# Side-chain changes in a minibinder against a microsporidian ubiquitin-protein ligase

The target is a ubiquitin-protein ligase from Microsporidia.

Target sequence: MNDSRQKGHKACFAQFRLQNELDSLHHLSATKLLMVDADDGWCAQFEYTMMVFEGIYEGRVLRFMVKIPCEYPFKSPKVICLDRVFHPNIDENGNLCMEILRLGWKPIYGLECILANLHVIFVDISAEDALNTCAGRLLDSDYDKFVRIAKGSEDP

Starting binder sequence: SRLVSRMFRTLEALGSSRPPEARLAAAFLARQAAIVIELLGEPDPTRARFRRASRPFAELFREMQ

A model of the two together, with the target as the first chain:
């Protein structure tokens, strides 16, 4: 592949891949996706708003920024949680880690799989791959306290 | 696999009698679980279980197109 693509042409193949995936998603989640201008170094960016329907986070409305690298889909997107939440996979700055964004990433997954797994980590909570090690340890050692902190009835 | 097991548990937890928005999320997850199961090469019993659990939500995706 020749990397001499023209600047300003929107020749970033990530944007073509993204547009195709968004066409597939809009009938499912169109009102939950908001395209925004990409930060420097990224080829595309969108905000995803998710409501949690089950578990200890049920009723939360959470916003995520999904940042698409120019190497997409061969390099996974970066996901940032824009709302404060006490969760093993989300650190104090909102950085998010889950298996499919790191060692488990496969190009065929795409954005739909990433968005589906955002639901998974808030319903099936796990300390594996924790970025917030305090939350991860507490989940394992004192579940009731973890829940009180996650629901905002107690400070960490 | 861990990923598949987590997706399966989540799909079951969302259930079928929840508000329309929850049903949409479950259908969304069911589609992705099917894809991941194929990609990871899960054994037949796991595939059959996911197909049964996800069948009601697969038609929702089709109807939305």
């Amino acid at each position: 592949m020749n990397d001499s693509r023209q600047k300003g042409h929107k020749a970033c193949f990530a944007q073509f891949r993204l547009q195709n995936e968004l066409d597939s998603l809009h009938h499912l989640s169109a009102t939950k996706l908001l395209m925004v201008d990409a930060d420097d170094g990224w080829c595309a960016q969108f905000e995803y708003t998710m409501m949690v329907f089950e578990g200890i986070y049920e009723g939360r409305v959470l916003r995520f920024m999904v940042k698409i690298p120019c190497e997409y889909p061969f390099k996974s997107p970066k996901v940032i949680c824009l709302d404060r939440v006490f969760h093993p996979n989300i650190d104090e700055n909102g950085n998010l880690c889950m298996e499919i964004l790191r060692l488990g990433w496969k190009p065929i997954y795409g954005l739909e799989c990433i968005l589906a797994n955002l639901h998974v980590i808030f319903v099936d909570i796990s300390a594996e791959d924790a970025l917030n090690t305090c939350a991860g340890r507490l989940l394992d050692s004192d579940y009731d306290k973890f829940v009180r902190i996650a629901k905002g009835s107690e400070d960490p | 696999s861990r990923l598949v097991s987590r997706m399966f548990r989540t799909l079951e937890a969302l259930g079928s009698s929840r508000p329309p928005e929850a049903r949409l999320a479950a259908a969304f997850l069911a589609r992705q679980a099917a894809i991941v199961i194929e990609l990871l090469g899960e054994p037949d019993p796991t595939r059959a279980r996911f197909r049964r659990a996800s069948r009601p939500f697969a038609e929702l995706f089709r109807e939305m197109q």

All structures and binding effects here are computed, and confirming them would take experiments.

## 1. Position 31

Against the starting design, R to Q at position 31 is predicted to tie on binding. Arginine forms a salt bridge with target E112, whereas glutamine finds no steady partner, and binder L3 and M64 also lose contacts. The bridge therefore seems dispensable. The starting design stays.

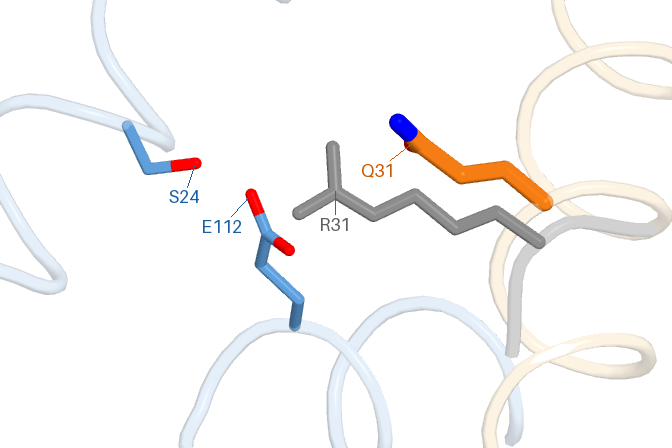
R to Q at position 31, with the old side chain gray, the new one orange, and target S24 and E112 blue. Dashes in these pictures mark polar contacts in a single prediction; the text follows the consensus of the predictions, so the two can differ.

## 2. Position 28

Status of F to S at position 28: predicted affinity is greatly improved over the starting design. Phenylalanine lies against target L25, L28, E112, L115 and A116, and serine trades all this for a hydrogen bond to E112. A small hydroxyl plausibly suits that acidic neighbour better than a bulky ring does. The change is carried forward.

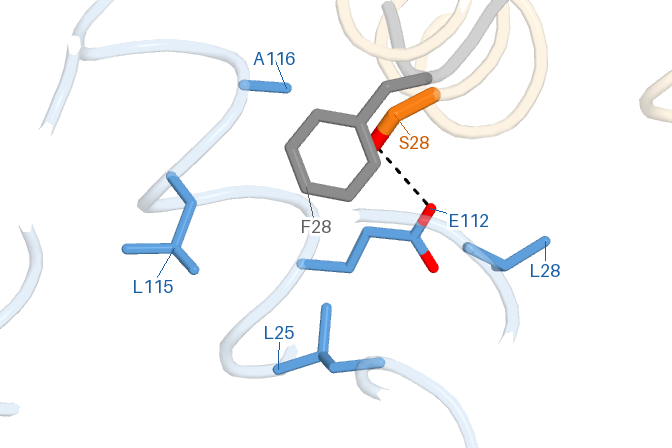
F to S at position 28, with target L25, L28, E112, L115 and A116.

## 3. Positions 18 and 22

With R to N at position 18 and A to L at position 22, interaction with the target is predicted to be strongly disfavoured. Loop position 18 loses its salt bridge to target E54. In helix 2, leucine reaches target M51 as well as F53, but binder A25 comes away from target H119. Lost charge pairing, crowding or both could be responsible. Neither change is kept.

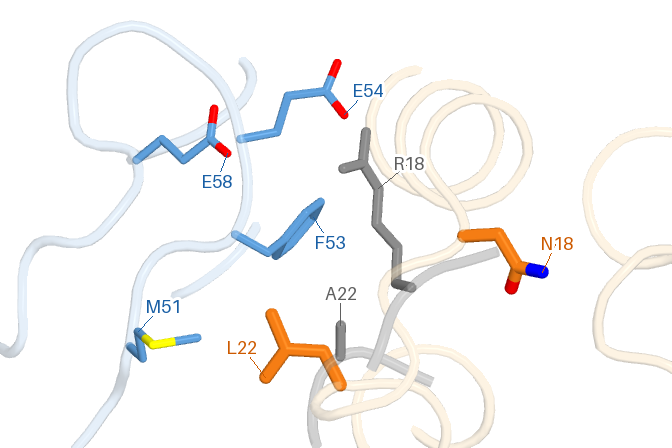
R to N at position 18 and A to L at position 22, with target M51, F53, E54 and E58.

## 4. Positions 39 and 61

Against the best design so far, L to E at position 39 with F to L at position 61 is predicted to win on binding. Glutamate keeps leucine's contacts with target K106, I108 and Y109 and adds a salt bridge to K106. Elsewhere, binder L14 and S17 engage target E54. Position 61, in helix 4, has no steady target contact before or after, but its contribution cannot be separated out. Both changes are kept.

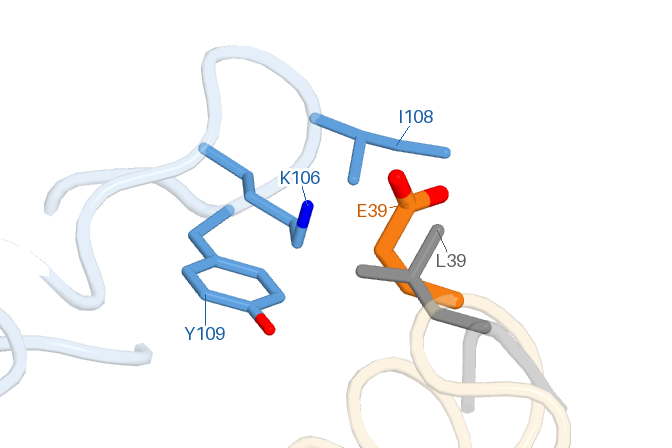
L to E at position 39, with target K106, I108 and Y109.

## 5. Positions 19 and 45

Status of P to S at position 19 with P to A at position 45: predicted affinity is retained. Neither proline steadily touches the target. The new loop serine only grazes target F53, and the alanine in helix 3 gains no partner. The best design so far stands.

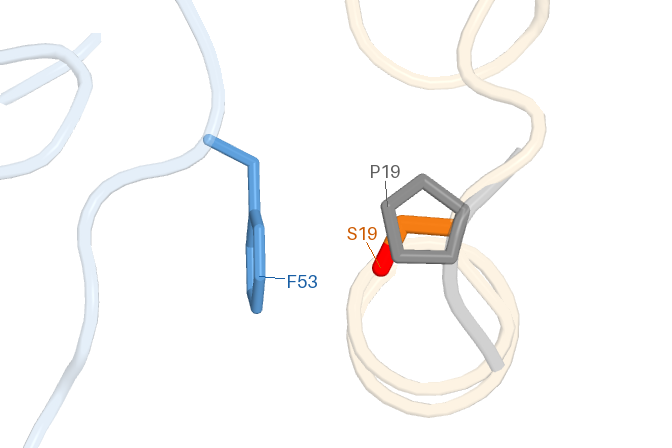
P to S at position 19, with target F53.

## 6. Position 31

With R to S at position 31, interaction with the target is expected to be essentially unaffected. The salt bridge to target E112 dwindles to a marginal contact, again suggesting that this charge pair adds little. The change is not adopted.

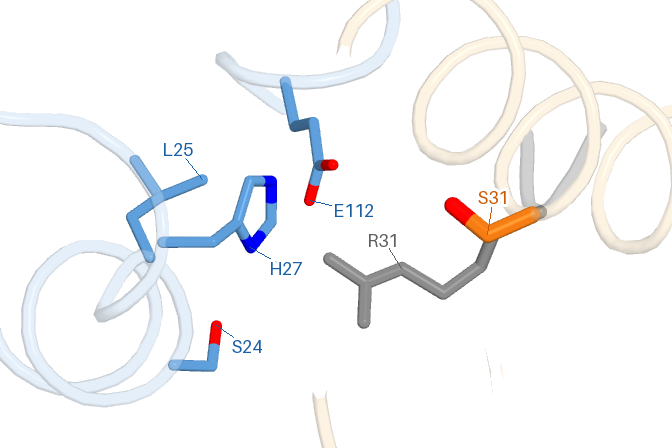
R to S at position 31, with target S24, L25, H27 and E112.

## 7. Position 22

Against the best design so far, A to W at position 22 is predicted to lose heavily on binding. Both residues rest on target F53, so the contacts alone do not explain the drop. Since the variant with leucine here also fares badly, there may be room only for a small side chain. Alanine stays.

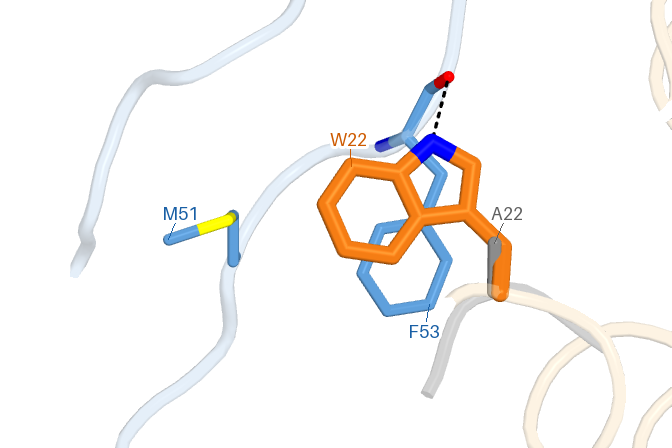
A to W at position 22, with target M51 and F53.

## 8. Positions 21 and 39

Status of E to H at position 21 with E to Y at position 39: predicted affinity is about the same. Histidine keeps the contact with target F53. Tyrosine still meets target K106, I108 and Y109 but cannot form the salt bridge, which suggests the bridge is optional unless histidine compensates. Neither change is kept.

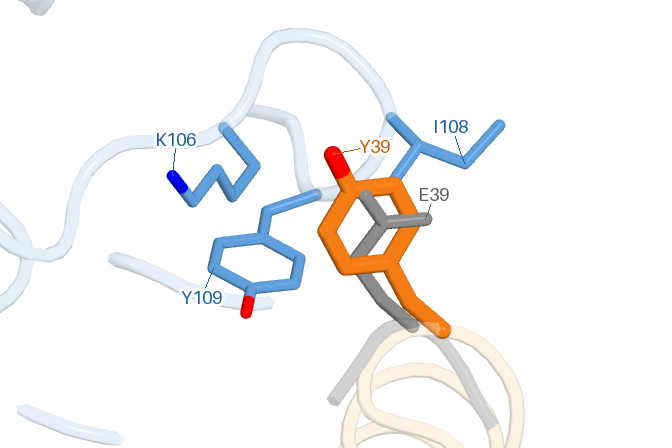
E to Y at position 39, with target K106, I108 and Y109.

## 9. Positions 17 and 29

With S to Y at position 17 and L to K at position 29, interaction is predicted to be strongly disfavoured. Beforehand, serine hydrogen-bonds to target E54 and leucine covers target A116 and V120. The variant cannot be placed reliably, so its contacts are unknown. Burying a charge on that nonpolar patch is a plausible cost, though tyrosine may contribute. Both changes are dropped.

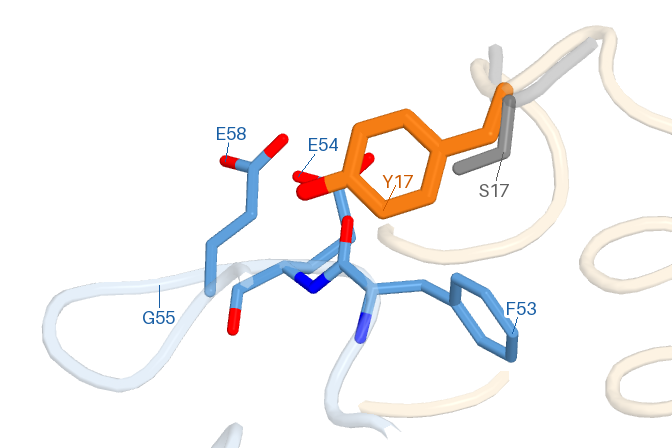
S to Y at position 17, with the variant overlaid on the earlier pose beside target F53, E54, G55 and E58.

## 10. Positions 6 and 10

Against the best design so far, R to H at position 6 with T to Y at position 10 loses by a wide margin in predicted binding. In helix 1, arginine holds target D124 by a salt bridge and a backbone hydrogen bond, while threonine sits on target V120 and V123. No trustworthy arrangement emerges for the variant. Histidine may lack the reach and charge, or tyrosine may be too large. Neither is kept.

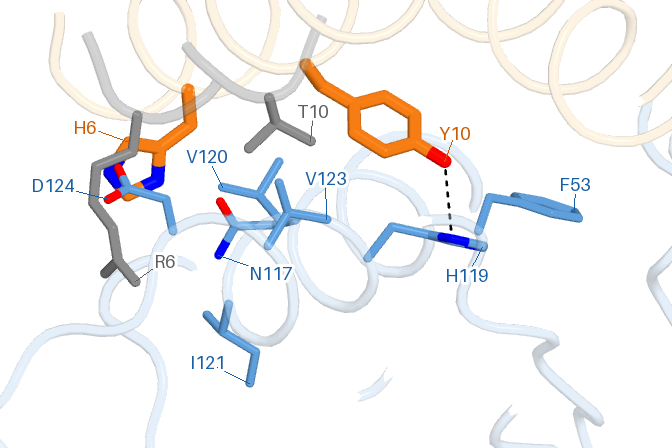
R to H at position 6 and T to Y at position 10, with target residues including V120, V123 and D124.

## 11. Positions 10 and 39

Status of T to V at position 10 with E to Y at position 39: computed affinity is retained. Valine resembles threonine in shape and touches the same target V120 and V123, so size may matter more here than the hydroxyl. Tyrosine again preserves the packing at position 39 without the bridge to target K106. The best design so far is unchanged.

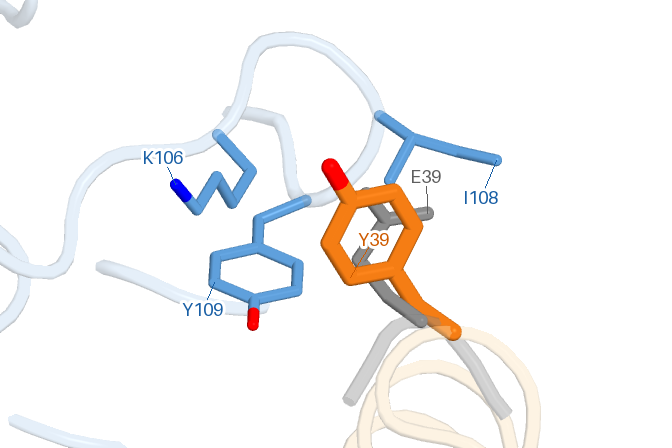
E to Y at position 39, with target K106, I108 and Y109.

## 12. Position 17

With S to H at position 17, the modelled interaction is essentially unaffected. Histidine keeps the hydrogen bond to target E54 and adds one to the backbone of target F53. An extra hydrogen bond may gain little because it replaces bonds to water. The change is not adopted.

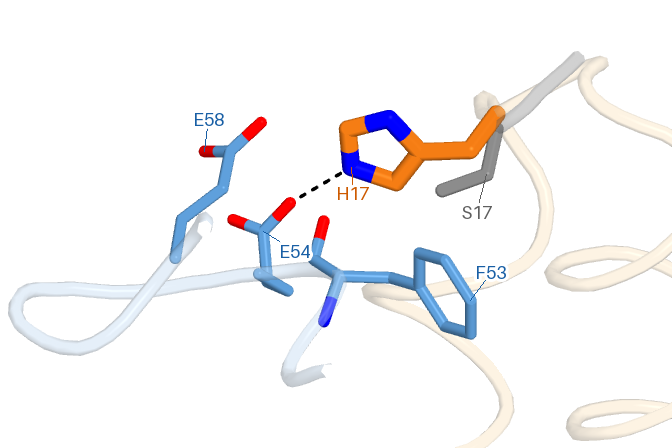
S to H at position 17, with target F53, E54 and E58.

## 13. Positions 8 and 17

Against the best design so far, F to L at position 8 with S to K at position 17 is predicted to win on binding. Where serine offers a hydrogen bond to target E54, lysine forms salt bridges with target E54 and E58 and hydrogen-bonds to the F53 backbone. Binder M7 also gains contact with target N117. Matching the acidic loop is a reasonable explanation, although position 8, which has no steady target contact, could act indirectly. Both changes are carried forward.

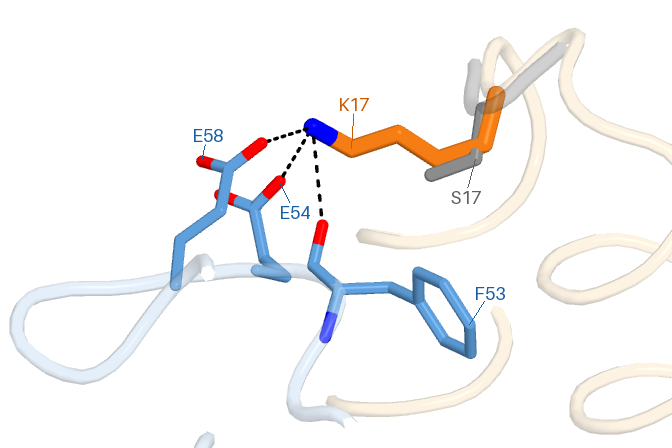
S to K at position 17, with target F53, E54 and E58.

## 14. Position 36

Status of V to W at position 36: predicted affinity is diminished. Valine touches target Y109, and tryptophan extends to I100 and C113 as well. However, binder Q32 loses its hydrogen bond to the target C113 backbone, and binder M7 and L14 lose contacts. The large ring may unsettle the surrounding fit. Valine stays.

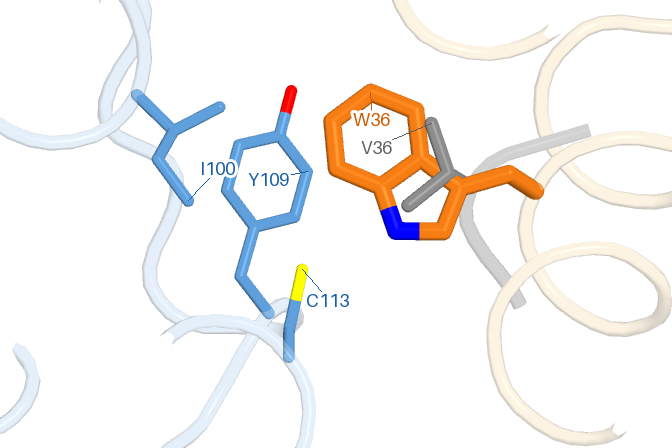
V to W at position 36, with target I100, Y109 and C113.

## 15. Positions 29 and 32

With L to Y at position 29 and Q to R at position 32, interaction is predicted to be strongly disfavoured. Tyrosine keeps target V120 but leaves A116 for F53, H119 and V123. Arginine forms a salt bridge with target E112 and hydrogen bonds to T31 and Y48, giving up the C113 backbone bond. The binder shifts, suggesting that the larger pair does not fit the original arrangement. Neither change is kept.

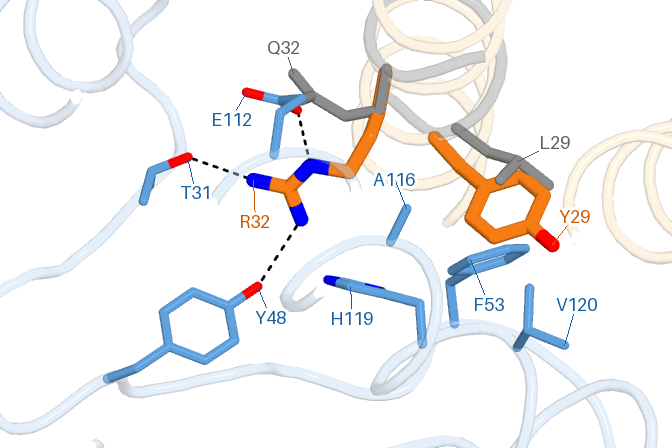
L to Y at position 29 and Q to R at position 32, with the old binder overlaid on the new pose near target T31, Y48, F53, E112 and V120.

## 16. Position 31

Against the best design so far, which now carries L8 and K17, R to S at position 31 is predicted to tie on binding. Serine again only brushes target E112, and losing the salt bridge has little apparent cost. Arginine stays.

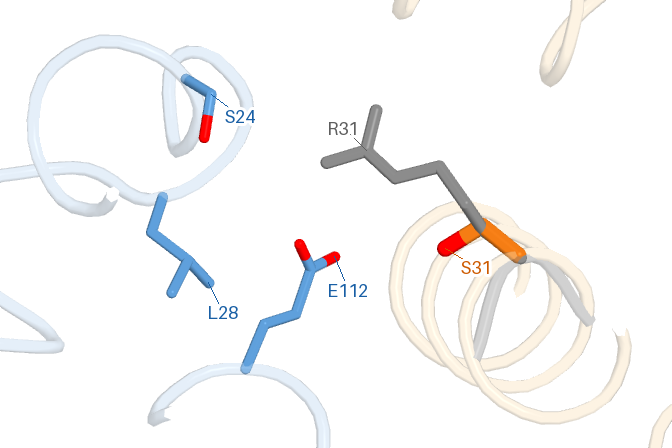
R to S at position 31, with target S24, L28 and E112.

## The best design and what the target wants

Variant 13 is the best overall, with far better predicted binding than the start and a confidently modelled interface. It carries F to L at position 8, S to K at position 17, F to S at position 28, L to E at position 39 and F to L at position 61.

Final binder sequence: SRLVSRMLRTLEALGSKRPPEARLAAASLARQAAIVIEELGEPDPTRARFRRASRPFAELLREMQ

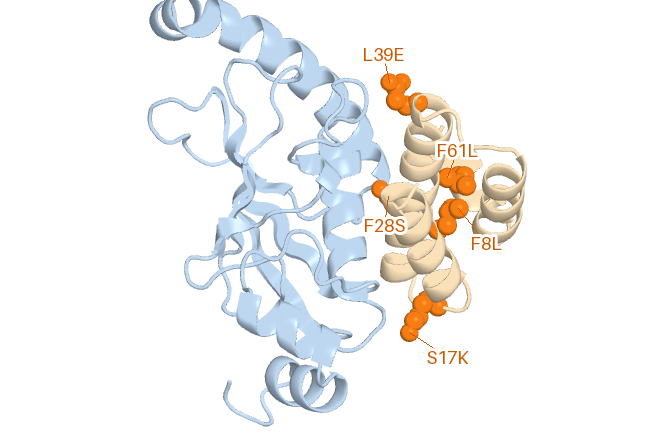
The final complex, with the target pale blue, the binder pale orange and side chains that differ from the start as orange spheres.

Binder helices 1 and 2 and the loop between them carry the interface. The predictions most clearly favour small, polar serine over phenylalanine at position 28, beside target E112. They also favour alanine at 22 against target F53 and compact valine at 36 against target Y109.

Paired changes give less certain support for lysine at 17 facing target E54 and E58, arginine at 6 facing target D124, and threonine or valine at 10. They likewise support leucine at 29 on target A116 and V120, and glutamine at 32 by the target C113 backbone. Position 39 accepts glutamate or tyrosine, and position 31 does not appear to need its charge.

The main things to avoid are extra bulk at binder positions 22, 28 and 36, and probably bulk at 10 and bulk or charge at 29 and 32. On this surface, the predictions favour side chains that fit the available space, even when larger ones touch more of the target.